Engineer: The target is an Smr/MutS family protein from Beijerinckiaceae, possibly a single domain: MIDLHGLRRQEAFIALRHFLSRAQRDGARLVLVVTGKGERGGAEDAESGVLRRNVPHWLRAAEYNAIVVGFEEATRSHGGAGALYVRLRRRDRAPRGMQSP

The starting binder is a nanobody: QVQLVESGGGLVQAGGTLKLSCAASGSISGILRMAWYRQAPGKQRELVASIFDFGFTLYADSVKGRFTISKDNAENTLYLRMNSLKPEDTAVYYCKASVRRGPGADEYWGQGTQVTVSS

Backbone model:
């Protein structure tokens, strides 16, 4: 699980990339990404609204094709608005033998 | 469930150094990220630095190269080493912990410690 709440867009982008790559390598299949509530349009929630809108676009980008299978918003009963369940593609380490570093 | 106790604030001359500490206690096994925030009078609270449970660190542009965030996992203590302090760094500094709660996260805050940098 990673909490991006309160980070600027560039910071969240870099942190998310590092987290998902590491989580996949560690064998995680489902992770939670918290972006923040974003329920209000006020200045306090402006950064959370940006992340809530942008993270889905980042996860669809080609750089994540080998990492992300899919994602869906968490409901309020599962931690409220501003969270995504992200499904990770398995990285088989043994059968290939030869993988780029 | 998590208590945060800050220490190390005070008065220091410009160019000086200060080290803040934040001791975490309680249900600390679920901590995902710890951070330092600051708030100067009449300004919005701003992120100073963050450290994630996977070791990744982030800094505000205004403090890069001068401040260092670190965590002692054995003592569950967050640190902020502040070098080359400027009057603009004058603020109340707050420790924050983000803690896992099922599919979400809860925030916990310390009481704050005052840092005053004189010219």

How does it sit?

Analyst: All structures and outcomes here are computed predictions, untested by experiment. Numbering runs sequentially along each chain, without an antibody scheme. In CDR2, Phe52, Phe54, Phe56 and Leu58 cover target Ile2, Leu7 and a helical face from Glu11 to Arg22. CDR1 and CDR3 meet the target's N-terminal loop: binder Arg33, Ser98 and Glu107 make polar contacts around Asp3 and His5, while binder Leu32 and Arg100 rest against Met1.

Engineer: Binder Phe52 lies against target Ile2, Leu7 and Ala15. What does Phe52Lys do?

Analyst: Predicted affinity falls sharply, and the binder has no reliable placement. Burying a charge in this nonpolar patch is probably costly.

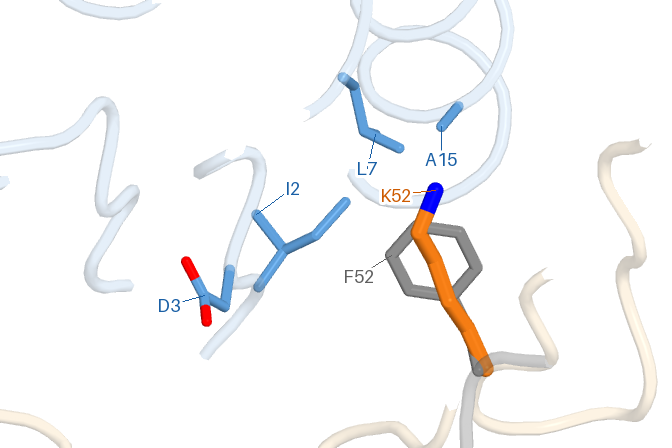
Phe52Lys laid onto the earlier pose, with the old side chain gray, the new one orange, and target Ile2, Asp3, Leu7 and Ala15 blue. These views use one predicted model apiece and draw its polar contacts as dashes; the description keeps to bonds found in a majority of the models.

Engineer: And Phe52His, against the same patch?

Analyst: That candidate ranks far lower, with an uncertain pose. Histidine keeps a ring but may be too small and polar.

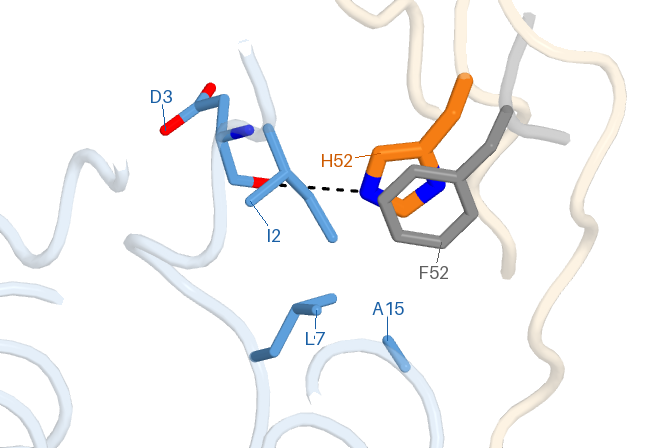
Phe52His beside target Ile2, Asp3, Leu7 and Ala15.

Engineer: In CDR3, Arg100 touches target Met1. What about Arg100Lys?

Analyst: Computed binding is about level, so arginine stays. Lysine also reaches Met1, suggesting that either long, flexible, positive side chain serves.

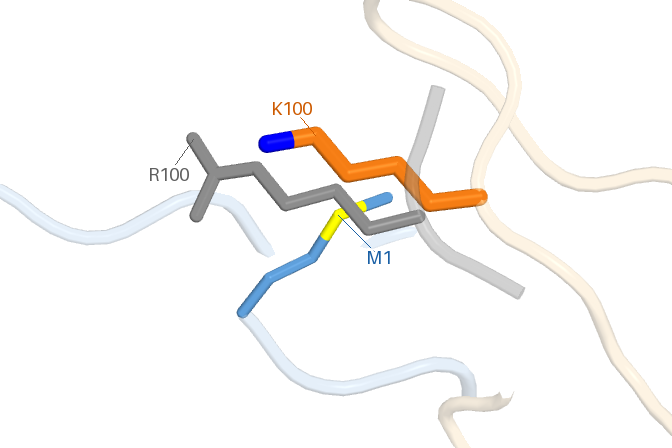
Arg100Lys beside target Met1.

Engineer: What if Arg100Phe offers that methionine a ring?

Analyst: It is predicted to impair binding severely, and no dependable pose emerges. A rigid ring may not fit, or the charge may matter.

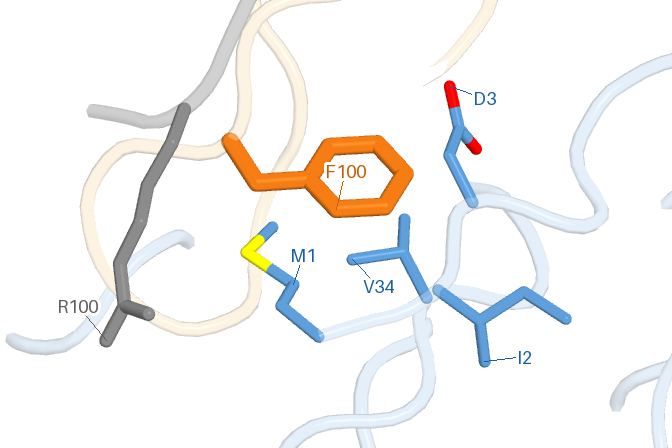
Arg100Phe laid onto the earlier pose, with target Met1, Ile2, Asp3 and Val34.

Engineer: Gly102 in CDR3 grazes target Met1 and Leu32. How does Gly102Ala fare?

Analyst: It ranks about the same and is not kept. Alanine makes no lasting contact, although neighboring Pro103 now meets target Ala74.

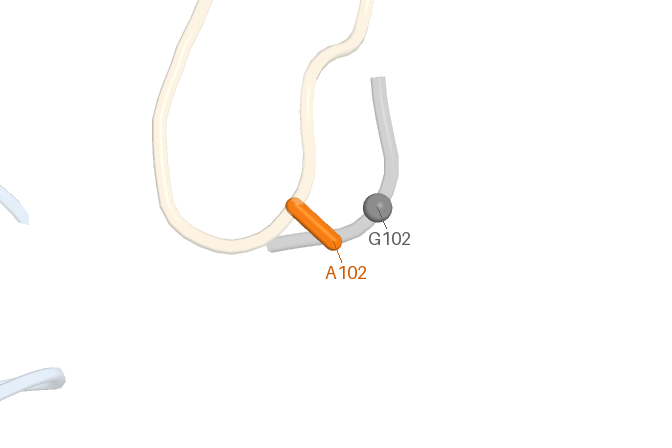
Gly102Ala, with no target residue near enough to draw.

Engineer: Binder Pro103 only brushes target Met1, Leu32, Val34, Ala83 and Tyr85. What follows from Pro103Thr?

Analyst: Predicted affinity rises, making this the best design so far. Thr103 rests on target Ala74, and binder Ala105 replaces Ser98 in packing against target Asp3. Removing proline's constraint may let CDR3 settle more comfortably.

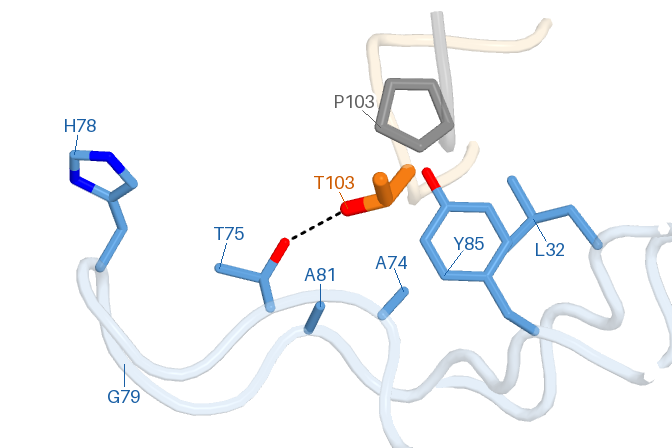
Pro103Thr among target residues including Leu32, Ala74 and Tyr85.

Engineer: With Thr103 in place, Leu58 in CDR2 contacts target Leu7. What does Leu58Tyr do?

Analyst: Computed binding goes down steeply, so leucine stays. Tyrosine lies against target Glu11 instead, and the lost nonpolar contact may go uncompensated in this candidate.

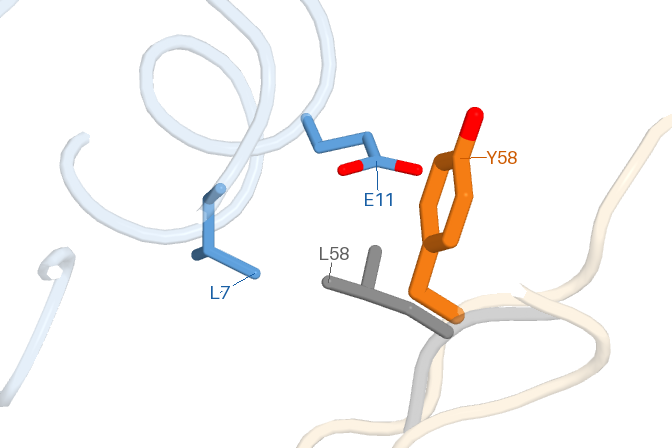
Leu58Tyr beside target Leu7 and Glu11.

Engineer: Glu107 in CDR3 touches target His5 and hydrogen-bonds to it. What about Glu107Asp?

Analyst: This candidate ranks higher and becomes the best design so far. Aspartate keeps the same contacts, so they don't explain the gain. Perhaps the shorter side chain gives up less freedom on binding.

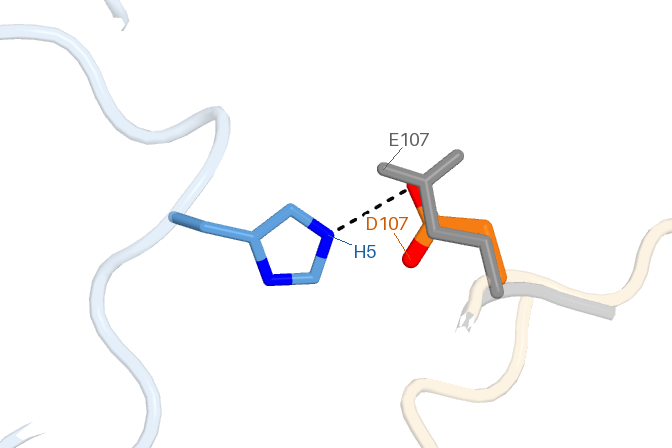
Glu107Asp beside target His5.

Engineer: Now binder Leu58 touches both target Leu7 and Glu11. How does Leu58Tyr fare here?

Analyst: It is predicted to improve binding and joins Thr103 and Asp107 in the best design so far. Tyrosine again lies against Glu11, but now binder Ser50 gains a hydrogen bond to Glu11 and binder Phe52 gains contact with Leu7, which may compensate for losing leucine. The two tyrosine candidates differ only at position 107, and how that reverses the outcome is unclear.

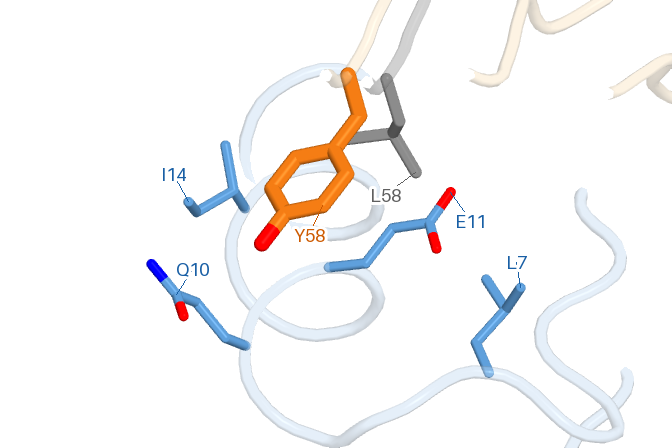
Leu58Tyr with target Leu7, Gln10, Glu11 and Ile14.

Engineer: Val99 in CDR3 has no stable target contact. Does Val99Ala matter?

Analyst: Predicted affinity hardly moves, and valine stays. Alanine makes no stable contact either. Binder Arg33 trades its bonds to target Asp3 and His5 for a salt bridge with Glu11, binder Tyr58 reaches target Gln10, and binder Asp107 nears the like-charged Asp3. These shifts may cancel out.

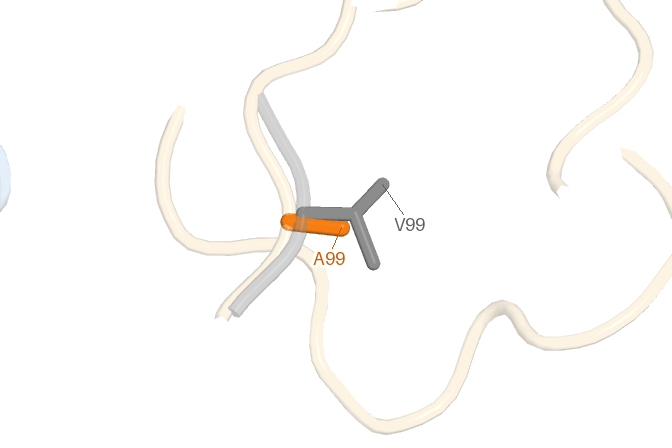
Val99Ala, with no target residue within drawing distance.

Engineer: Ser98 in CDR3 hydrogen-bonds to target Asp3. What happens with Ser98Gly?

Analyst: The ranking is essentially unchanged, so serine remains. Glycine loses that bond, and binder Leu32 and Arg33 also release Asp3. Arg33 pairing with target Glu11 and binder Tyr58 touching target Gln10 may offset this.

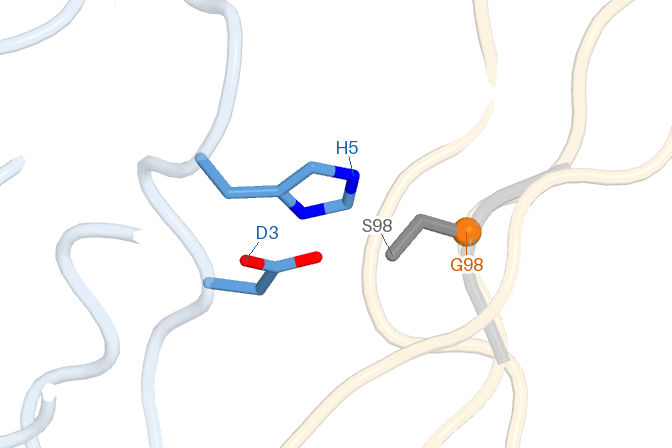
Ser98Gly near target Asp3 and His5.

Engineer: Ala105 in CDR3 sits against target Asp3. And Ala105Pro?

Analyst: Computed binding goes down, and the edit is dropped. Proline has no consistent contact, Asp3 loses its salt bridge to binder Arg33 and hydrogen bond to Ser98, and binder Thr103 leaves target Leu32. Proline probably distorts the loop.

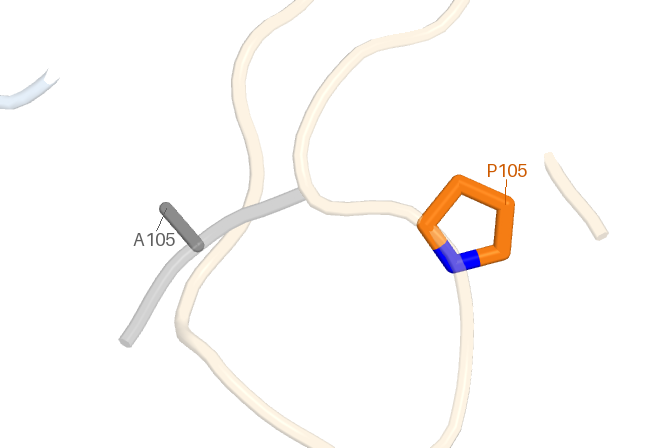
Ala105Pro, with the old binder laid onto the new pose and no target residue close enough to draw.

Engineer: Binder Phe52 still covers target Ile2, Leu7 and Ala15. What does Phe52His do in the best design so far?

Analyst: It ranks far lower here too. Histidine merely skims target Ile2, Asp3, Leu7 and Glu11, again suggesting that this patch needs a hydrophobic partner.

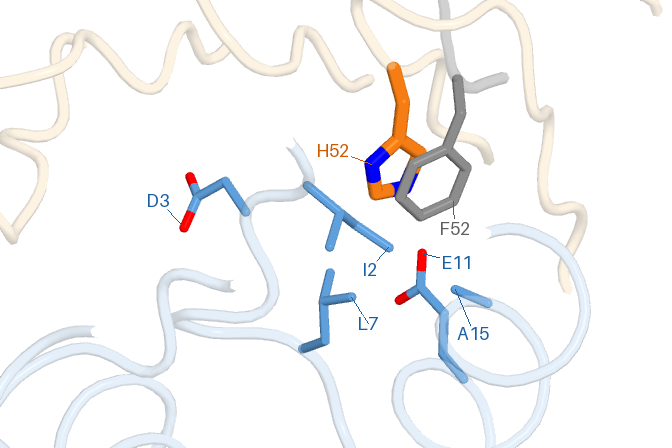
Phe52His with target Ile2, Asp3, Leu7, Glu11 and Ala15.

Engineer: Arg33 in CDR1 forms a salt bridge with target Asp3, hydrogen-bonds to the backbone of Asp3 and His5, and leans on Leu7. What about Arg33Asn?

Analyst: Predicted affinity falls a long way, leaving no trustworthy pose. Asparagine can donate hydrogen bonds but likely lacks the necessary reach and charge.

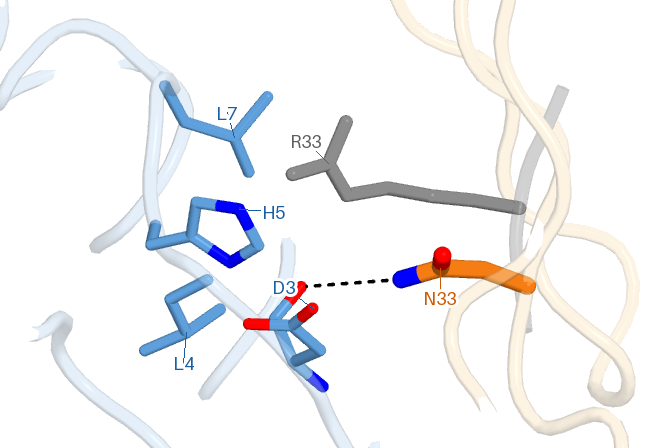
Arg33Asn near target Asp3, Leu4, His5 and Leu7.

Engineer: Asp53 in CDR2 scarcely reaches target Met1. How does Asp53Ala compare?

Analyst: Computed binding holds steady, and aspartate is retained. Alanine makes no persistent contact, while binder Arg33 switches from target Asp3 and His5 to Glu11, apparently a comparable arrangement.

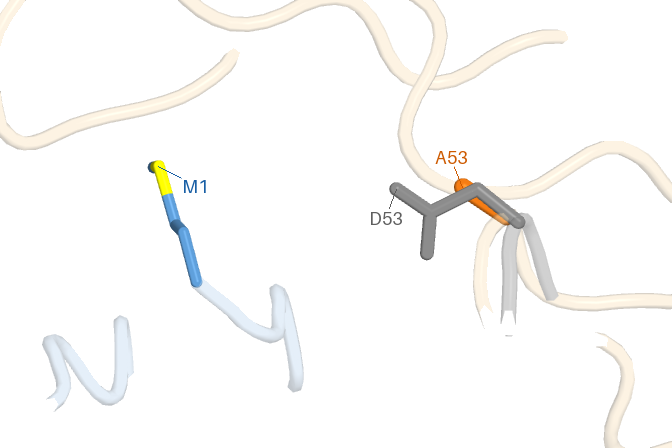
Asp53Ala near target Met1.

Engineer: Phe56 in CDR2 lies on Ile14, Ala15 and His18 of the target helix. What does Phe56Glu do?

Analyst: It is predicted to impair binding greatly, and the binder's placement becomes uncertain. A carboxylate prefers water and probably cannot replace the ring on this largely nonpolar surface.

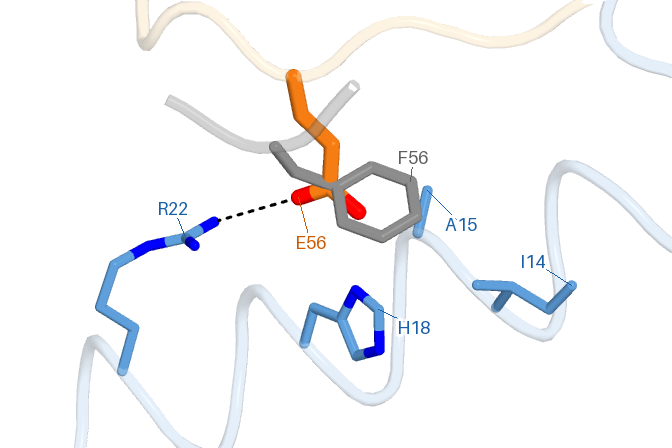
Phe56Glu with target Ile14, Ala15, His18 and Arg22.

Engineer: And Arg33Trp, where the binder's arginine engages target Asp3, His5 and Leu7?

Analyst: That candidate ranks far lower, with no convincing pose. Bulk apparently cannot substitute for a flexible, charged side chain with several hydrogen-bond donors.

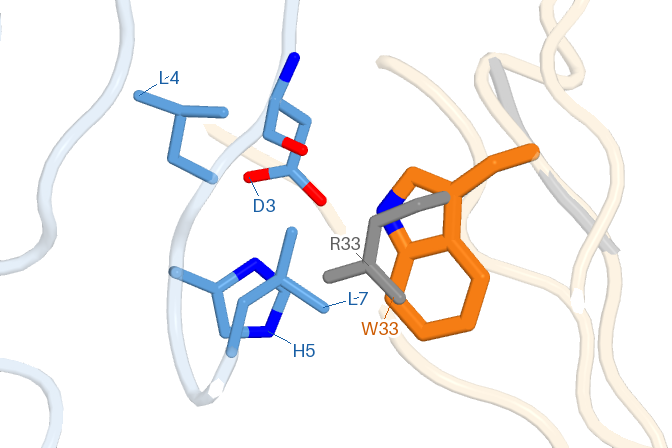
Arg33Trp laid onto the earlier pose, with target Asp3, Leu4, His5 and Leu7.

Engineer: Which design comes out best overall?

Analyst: The one carrying Leu58Tyr, Pro103Thr and Glu107Asp ranks far higher than the start and has a confidently predicted interface: QVQLVESGGGLVQAGGTLKLSCAASGSISGILRMAWYRQAPGKQRELVASIFDFGFTYYADSVKGRFTISKDNAENTLYLRMNSLKPEDTAVYYCKASVRRGTGADDYWGQGTQVTVSS

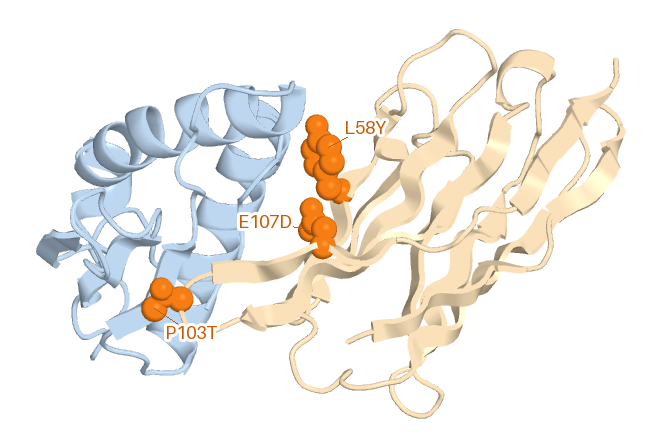
The final complex, with the target pale blue, the binder pale orange and the changed side chains as orange spheres.

Engineer: What does this target want from a binder?

Analyst: The predictions favor hydrophobic rings in CDR2: Phe52 on target Ile2, Leu7 and Ala15, and Phe56 on the helix. Binder Phe54 covers target Ile2, His18, Phe19 and Arg22, though no edit probes it. Beside these rings, they favor binder Arg33 bonding to the target's N-terminal loop, a long positive side chain at 100 against target Met1, and the short acid Asp107 at target His5, despite target Glu44 nearby.

In CDR3, threonine is preferred at 103, where it finally rests on target Leu32. Binder Tyr58 against target Glu11 is favored only once Asp107 is present. The edits at binder positions 53, 98, 99 and 102 make little difference. The predictions argue against charged or polar replacements at 52, an acid at 56, losing arginine at 33, phenylalanine at 100, and proline at 103 or 105.